The binder covers a patch on an EVE domain-containing protein where a short helix and its neighbouring loops present tryptophan, leucine and isoleucine side chains, with lysines, arginine and glutamates around them. It is a 72-residue helical minibinder that meets this surface with its first two helices and the loop between them.

Target sequence: MFATTEENFLISSKSGLKLHGFGKKYRKRTDRMNTGDEVIYYLRDKKRWCAVSEIETAAFEDSSPIWLSSPRGEDFRYRVRMNPKVILDEEQYVDASLVAPTLDYLKRWPLELWNLAFIEDLHLLPQKDFRFIEGEINRAKNA

Starting binder: SSRRIIDALIAFVDFAIEQGIDIEEAFEAIREVAEEHGIPGFSEEEFRAAYRRTRSLEDLKAILRRARRRLP

Backbone model:
């Protein structure tokens, strides 16, 4: 799961959601991504799932400014090319507040703190949780 | 309970220090949880004032510990 802000997601989505970037703290984890690895997108500021994609190409480094910096000075230089499968419009976004507390990923988290479990930019979800969220995104797209 | 939520937030600060989470992101996340649950003895104004002065995760933990001591 890729966690970002709505503003940075919209920047990427306007260009067809073909690219995603990570900060230096994620370099090693980004290097372990493989073509065909499946991805869902989470908006931390909206607490919503908004897209399904997969990794198209191995990670590369590019410091060209694309996204808004948070934290300050971040250029998201560790990048992967994406093959988007589903991109939701804002009215279709899936509210995570009703689902996230029931996920296996959060079974050790206090229910009241579920949103804190998604504070990082990259999360490896159990396959069961991924398929459930993917199902909700597909349902929202076709509603 | 408020004690359980504050203890969990203190544990989250330790996690945030370990993971190198941005202090502004950690601050807003903690503030949102504390506001949502209406934690007694937690002052958002005091928390923001201390954040502006120190900008450290250790100081956020100290504030949460003080709020915990203020609970009945």
């Amino acid at each position: 799961m890729f966690a970002t802000t709505e503003e940075n997601f919209l920047i990427s989505s306007k260009s067809g959601l073909k690219l995603h970037g990570f900060g230096k703290k994620y370099r090693k984890r980004t290097d372990r991504m493989n073509t065909g690895d499946e991805v869902i997108y989470y908006l931390r500021d909206k607490k919503r799932w908004c897209a399904v994609s997969e990794i198209e190409t191995a990670a590369f480094e590019d410091s060209s400014p694309i996204w808004l910096s948070s934290p300050r000075g971040e250029d998201f230089r560790y990048r992967v090319r994406m093959n988007p499968k589903v991109i939701l419009d804002e009215e279709q976004y899936v509210d995570a507040s009703l689902v996230a507390p029931t996920l296996d990923y959060l079974k050790r988290w206090p229910l009241e703190l579920w949103n804190l479990a998604f504070i990082e930019d990259l999360h490896l979800l159990p396959q069961k949780d991924f398929r459930f969220i993917e199902g909700e995104i597909n349902r929202a797209k076709n509603a | 309970s408020s004690r359980r939520i504050i203890d969990a937030l203190i544990a989250f600060v330790d996690f945030a220090i370990e993971q190198g989470i941005d202090i502004e992101e950690a601050f807003e996340a903690i503030r949102e949880v504390a506001e949502e649950h209406g934690i007694p003895g937690f002052s958002e104004e005091e928390f923001r004032a201390a954040y502006r002065r120190t900008r450290s995760l250790e100081d956020l933990k100290a504030i949460l510990r003080r709020a915990r001591r203020r609970l009945p």

At the outset, binder Ala8, Leu9, Phe12, Ile21 and Val33 cover the target's nonpolar Trp109, Pro110, Leu113, Leu116 and Ile119. Binder Arg4, Glu25 and Glu32 form salt bridges with target Glu112, Arg44 and Lys47, respectively.

Every structure here is predicted, and every verdict on binding is computed from those models, not measured. Each round alters the current lead, the best design so far, and is judged against it.

## Round 1: position 26

Swapping alanine 26 to tyrosine is predicted to weaken binding, so the starting design stays. Binder Ala26, on helix 2, only grazes target Ile119, and the tyrosine variant cannot be placed reliably on the target. There may be too little room for a large ring here.

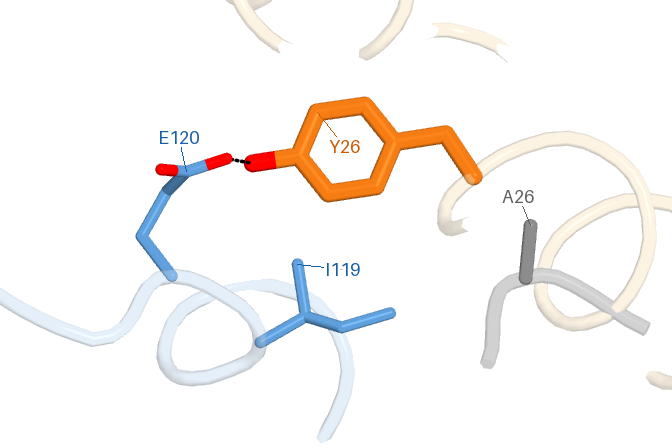
Alanine 26 to tyrosine near target Ile119 and Glu120, with the old side chain gray, the new one orange and target residues blue. Each close-up shows one of several predicted models, with close polar atoms joined by dashes; the text follows the consensus of the predictions, so the two can differ.

## Round 2: position 37

With histidine 37 to glutamine, predicted affinity rises, and this becomes the current lead. Both side chains rest against target Glu112 from helix 2, but neighbouring binder Glu36 gains a salt bridge to target Lys47. The flexible amide perhaps lets this end of the helix settle more favorably.

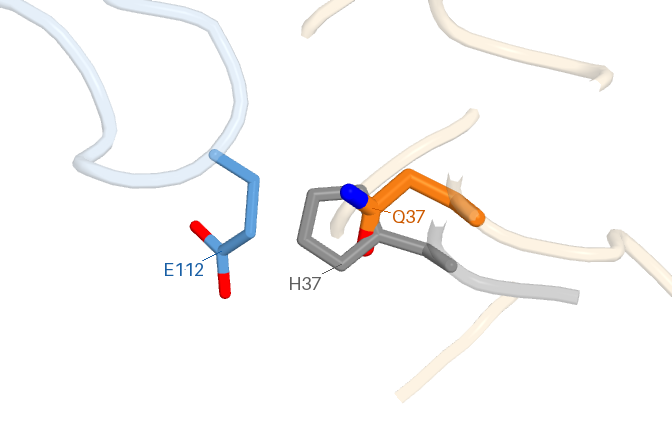
Histidine 37 to glutamine beside target Glu112.

## Round 3: positions 15 and 22

Phenylalanine 15 to isoleucine, paired with aspartate 22 to asparagine, underperforms in silico and is dropped. Binder Phe15, on helix 1, brushes target Trp109 and Ile119, while Asp22 in the binder's loop has no consistent partner. The variant's placement is uncertain, and the two effects cannot be separated here.

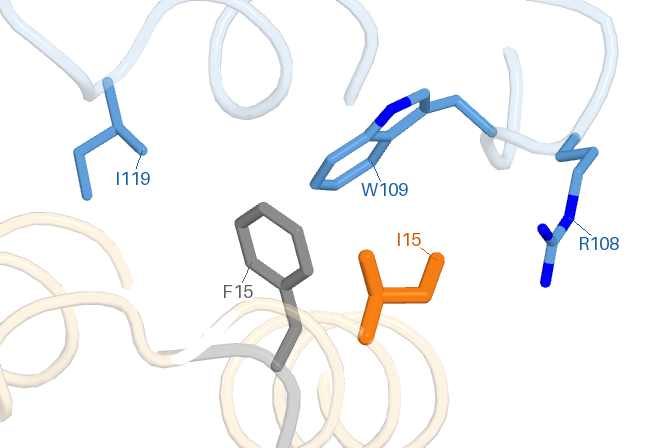
Phenylalanine 15 to isoleucine with target Arg108, Trp109 and Ile119.

## Round 4: positions 5 and 21

Changing isoleucine 5 to alanine and isoleucine 21 to threonine gives a design that scores below the current lead. Binder Ile5, on helix 1, lightly contacts target Leu113, and the loop's Ile21 lies against target Ile119 and Glu120. Both swaps remove nonpolar surface, which may be why no dependable binding mode emerges.

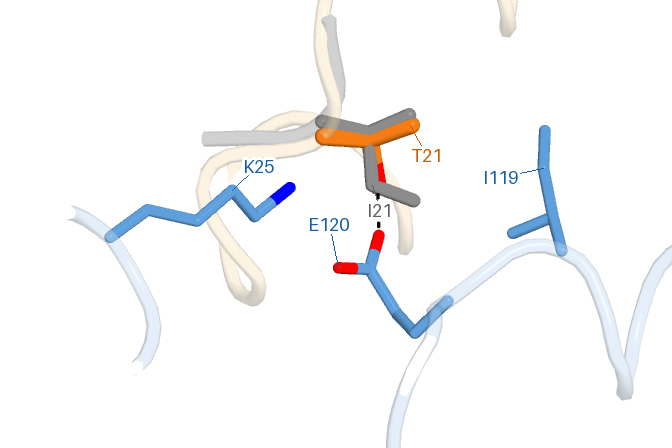
Isoleucine 21 to threonine near target Lys25, Ile119 and Glu120.

## Round 5: position 12

On swapping phenylalanine 12 to tyrosine, predicted affinity falls sharply. Binder Phe12 reaches from helix 1 into a cluster of target Trp109, Leu116 and Ile119, and the variant has no well-defined position on the target. The only addition is a hydroxyl, which suggests a snug, oily site that cannot accommodate a polar tip.

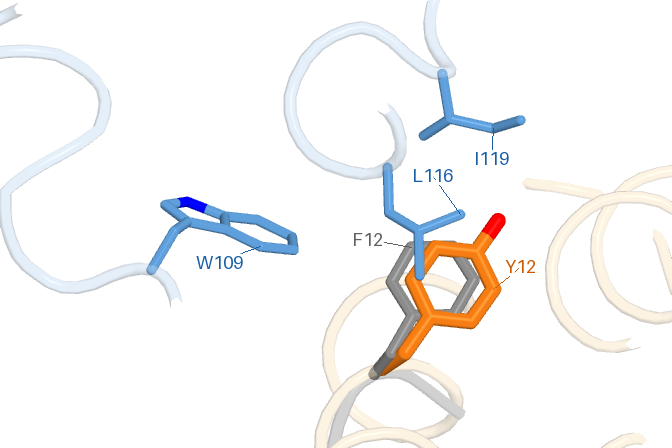
Phenylalanine 12 to tyrosine, laid onto the earlier design's pose, among target Trp109, Leu116 and Ile119.

## Round 6: positions 12 and 32

Phenylalanine 12 to leucine with glutamate 32 to phenylalanine is predicted to weaken binding greatly. Leucine offers target Trp109, Leu116 and Ile119 less surface than the ring does, and helix 2 loses an acid in glancing contact with target Lys47 and Asn115. Either could matter, and the modelled complex is too uncertain to say more.

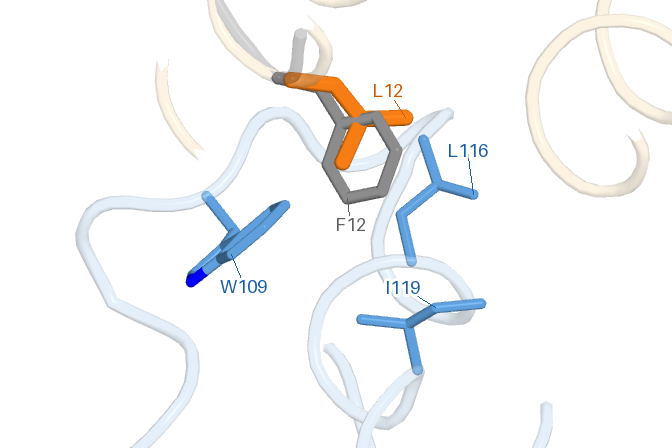
Phenylalanine 12 to leucine, superimposed on the earlier pose, with target Trp109, Leu116 and Ile119.

## Round 7: positions 9 and 33

Leucine 9 to tyrosine plus valine 33 to proline scores far below the current lead. Binder Leu9 and Val33 converge on target Leu113 from helices 1 and 2, with Val33 also meeting target Leu116. The variant finds no convincing fit. Proline could distort helix 2, and tyrosine could crowd the nonpolar patch.

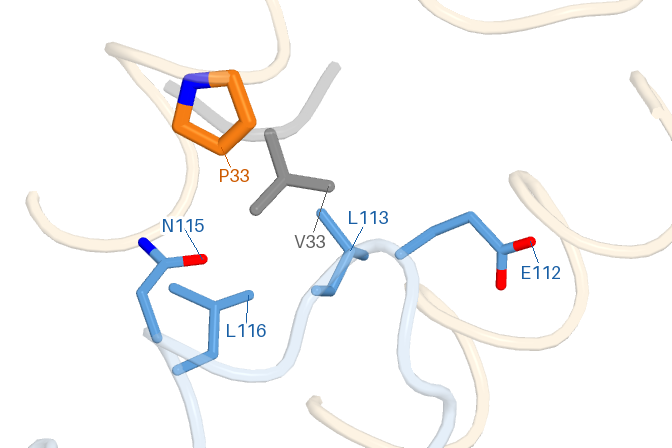
Valine 33 to proline facing target Glu112, Leu113, Asn115 and Leu116.

## Round 8: positions 8 and 24

Alanine 8 to glycine together with glutamate 24 to histidine outperforms the current lead in silico, and both carry forward. Binder Ala8, on helix 1, sits against target Pro110 and Leu113, whereas glycine merely skims Leu113. Position 24, on helix 2, has no stable target contact before or after. The contacts do not explain this gain.

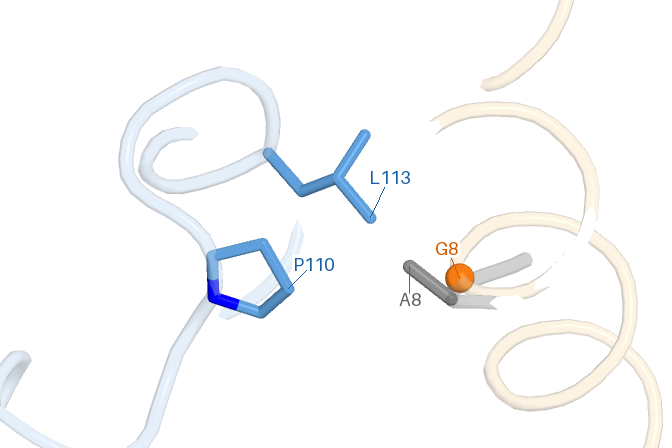
Alanine 8 to glycine next to target Pro110 and Leu113.

## Round 9: positions 15 and 36

With phenylalanine 15 to leucine and glutamate 36 to lysine, predicted affinity decreases, and neither is kept. Binder Leu15 settles against target Trp109, where Phe15 only brushes target Ile119 and Glu120. On helix 2, Lys36 forfeits the salt bridge to target Lys47. Putting a positive charge near that lysine is a plausible cost, though it is not tested alone.

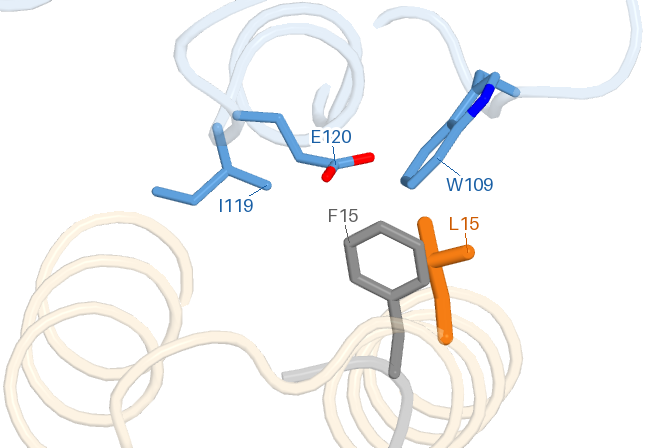
Phenylalanine 15 to leucine with target Trp109, Ile119 and Glu120.

## Round 10: position 9

Leucine 9 to phenylalanine leaves predicted affinity essentially unchanged, and leucine stays. The ring keeps the contact with target Leu113 and extends to Leu116, while binder Gln19 comes to rest on target Glu120. Extra contact does not necessarily make a design score higher.

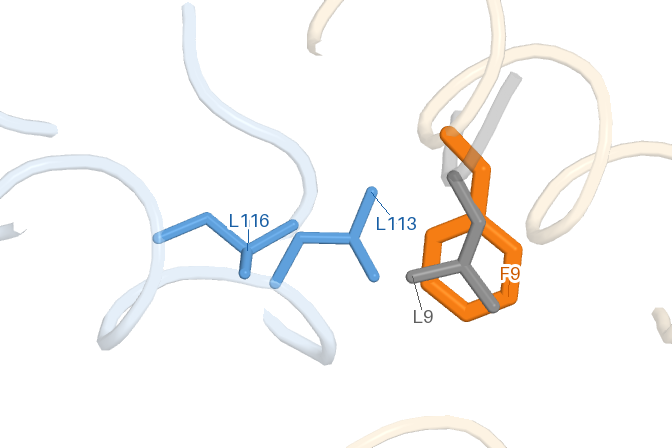
Leucine 9 to phenylalanine against target Leu113 and Leu116.

## Round 11: position 22

Aspartate 22 to asparagine, now alone, is predicted to strengthen binding and joins the current lead. This binder loop residue goes from grazing target Pro71 to lying against target Arg72. A neutral amide may be easier to shield from water than a carboxylate. The result casts suspicion on the isoleucine in round 3, although the background has since changed.

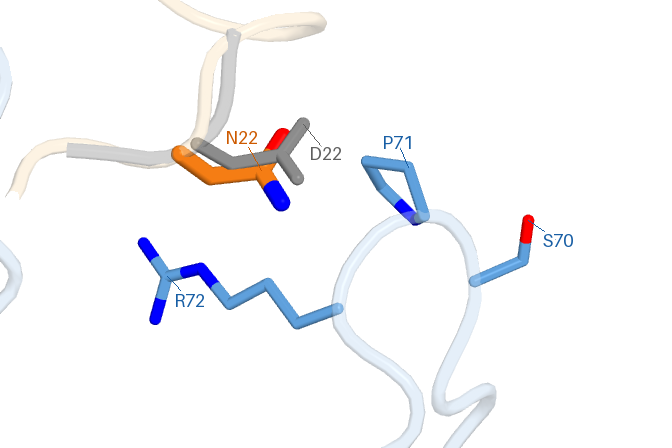
Aspartate 22 to asparagine beside target Ser70, Pro71 and Arg72.

## Round 12: positions 9 and 19

Leucine 9 to asparagine combined with glutamine 19 to methionine underperforms severely in silico. On helix 1 of the current lead, Leu9 covers target Leu113 and Gln19 makes a backbone hydrogen bond to target Lys25; the variant's contacts cannot be trusted. Methionine retains that backbone, so a polar residue at position 9 seems the likelier culprit, but neither swap is isolated.

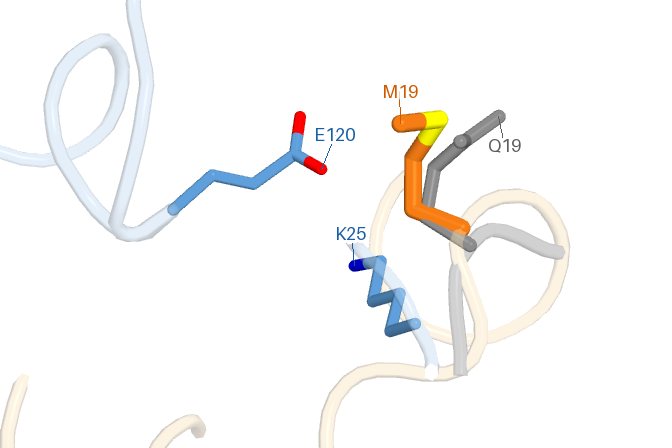
Glutamine 19 to methionine, overlaid on the earlier pose, near target Lys25 and Glu120.

## Round 13: position 25

After glutamate 25 to proline, predicted affinity falls. Binder Glu25, early in helix 2, forms a salt bridge with target Arg72 in the current lead, while proline makes only faint contact with target Arg44 and Ile119. Losing the charge pair probably contributes, and proline may also constrain the backbone.

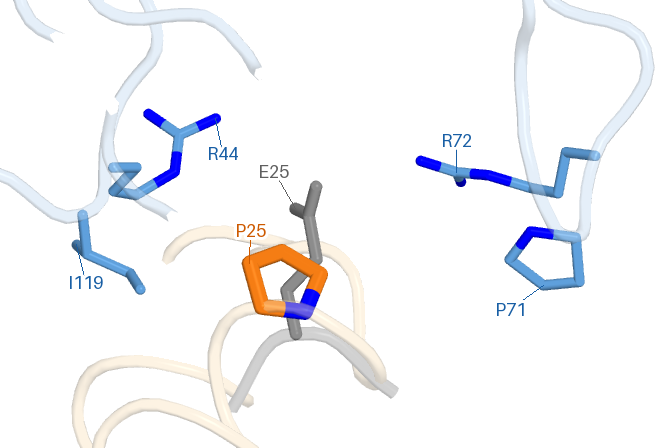
Glutamate 25 to proline with target Arg44, Pro71, Arg72 and Ile119.

## Round 14: position 9

Leucine 9 to phenylalanine, repeated with binder Asn22 in place, scores below the current lead. The ring again adds target Leu116 to its contact with Leu113. This time, however, binder His24 leaves target Pro71, binder Glu32 loses its salt bridge to target Lys47, and binder Val33 parts from target Leu113. The extra bulk, tolerated earlier, appears to displace helix 2 in this background.

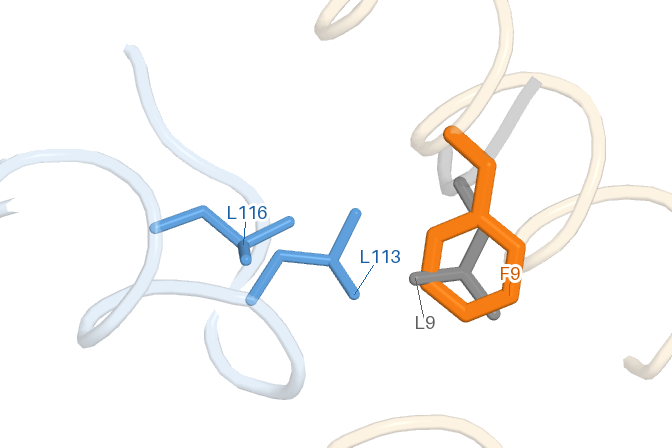
Leucine 9 to phenylalanine alongside target Leu113 and Leu116.

## Round 15: positions 29 and 37

With alanine 29 to phenylalanine and glutamine 37 to lysine, predicted affinity decreases steeply. On helix 2, binder Ala29 just reaches target Leu116 and Ile119, and Gln37 leans on target Glu112. No reliable complex emerges for the variant. Lysine ought to be compatible with a nearby glutamate, so crowding by the ring is the more natural guess, though unproven.

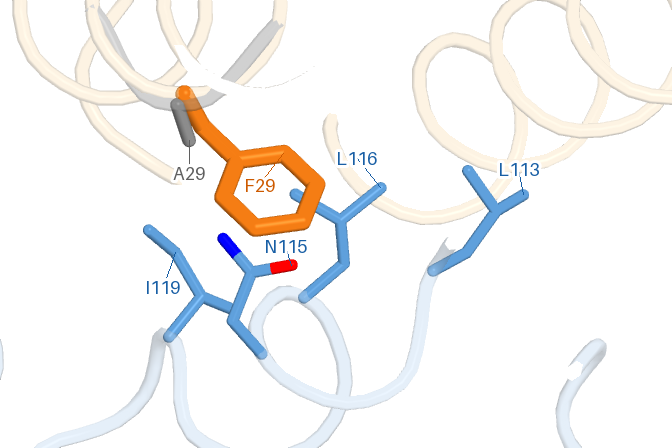
Alanine 29 to phenylalanine, placed on the earlier pose, with target Leu113, Asn115, Leu116 and Ile119.

## Round 16: positions 29 and 56

Alanine 29 to glycine with serine 56 to proline scores above the current lead, and both are kept. Binder Gly29 trades alanine's light contact with target Leu116 and Ile119 for a backbone hydrogen bond to target Asn115. Binder Glu25 now nestles against target Arg44, while binder His24 loses target Pro71.

Removing the methyl may let helix 2 approach more closely. Position 56, on helix 4, has no steady partner on the target either way, but an indirect contribution remains possible.

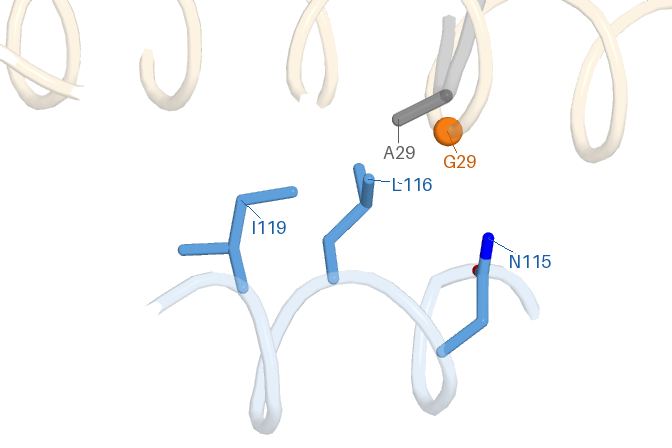
Alanine 29 to glycine opposite target Asn115, Leu116 and Ile119.

## Round 17: position 25

Glutamate 25 to isoleucine is predicted to weaken binding substantially. Binder Glu25 both lies along target Arg44 and pairs with its charge. Isoleucine keeps the packing and adds target Ile119, but nonpolar contact apparently cannot replace the salt bridge.

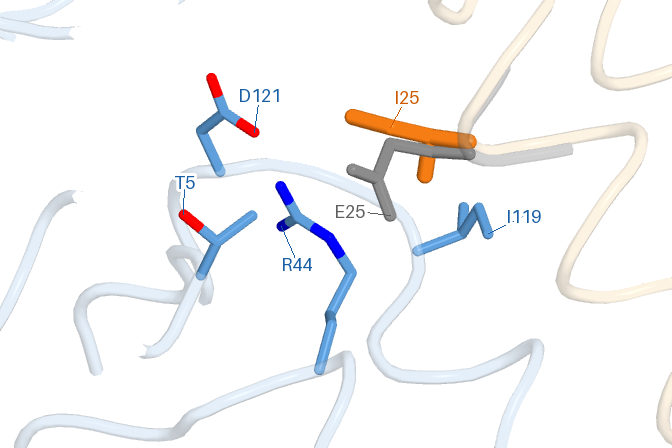
Glutamate 25 to isoleucine among target Thr5, Arg44, Ile119 and Asp121.

## Round 18: positions 20 and 32

On swapping glycine 20 to asparagine and glutamate 32 to aspartate, predicted affinity increases, and both enter the current lead. Binder loop position 20 skims target Lys25 before and after. Binder Asp32 keeps the salt bridge to target Lys47 and now also presses against it. The shorter acid may suit a closely seated helix, though the credit could be shared.

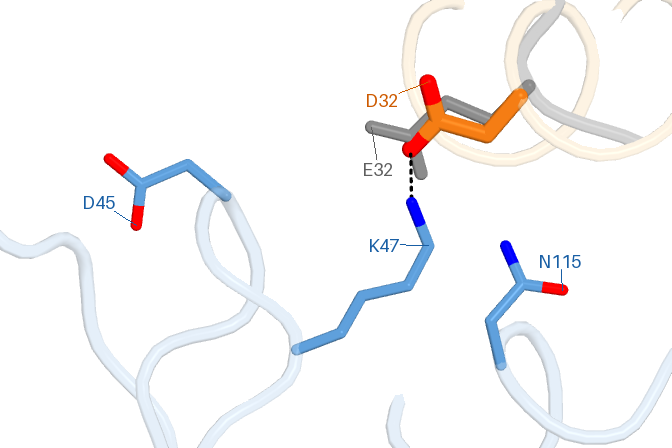
Glutamate 32 to aspartate with target Asp45, Lys47 and Asn115.

## Round 19: position 25

Glutamate 25 to methionine underperforms in silico, so glutamate stays. Binder Met25 still lies along target Arg44 but cannot form the salt bridge. Proline, isoleucine and methionine differ widely in shape and all score lower, which points to the missing negative charge as their common problem.

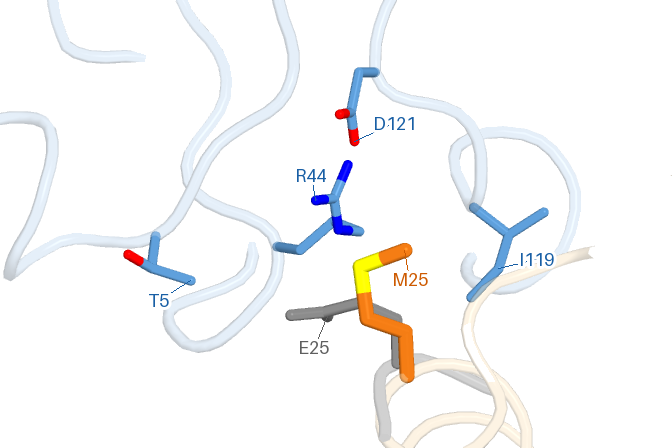
Glutamate 25 to methionine near target Thr5, Arg44, Ile119 and Asp121.

## The resulting design

The best design is the one from round 18, which scores far above the start and has a confidently predicted interface. It differs from the starting binder by Gly8, Asn20, Asn22, His24, Gly29, Asp32, Gln37 and Pro56.

Final binder: SSRRIIDGLIAFVDFAIEQNINIHEAFEGIRDVAEEQGIPGFSEEEFRAAYRRTRPLEDLKAILRRARRRLP

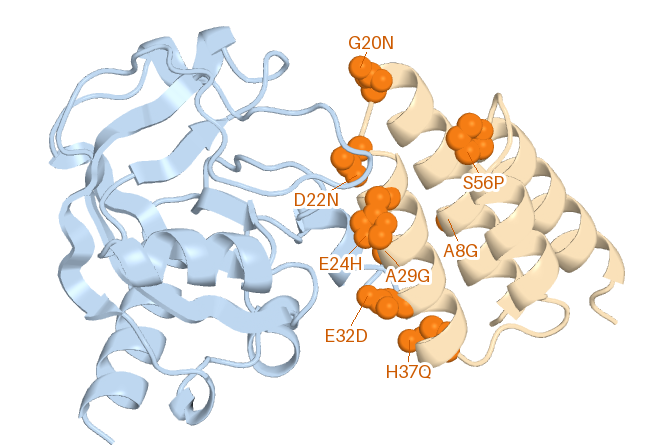
The whole final complex, with the target pale blue, the binder pale orange and side chains that differ from the start as orange spheres.

## What this target wants

The predictions favor a closely fitted nonpolar core. Binder Phe12 sits among target Trp109, Leu116 and Ile119, binder Leu9 and Val33 cover target Leu113, and binder Ile21 covers target Ile119. The clearest preference is for phenylalanine over tyrosine at 12, while leucine is large enough at 9. Evidence for positions 21 and 33 comes only from paired swaps.

Along helix 2, they favor small residues and well-placed acids: alanine at 26, glycine at 29 with its backbone bonded to target Asn115, glutamate at 25 for target Arg44, and aspartate at 32 for target Lys47. The choices at 29 and 32 each arrive with a second swap, so they are less certain.

At the rim, neutral amides score well, with binder Gln37 against target Glu112 and binder Asn22 hydrogen bonded, in the final model, to the backbone of target Ser70. The predictions argue against a hydroxyl on the ring at 12, a large ring at 26 and a nonpolar residue at 25. More tentatively, they also disfavor bulk at 29, a polar residue at 9, proline at 33 and a positive charge at 36.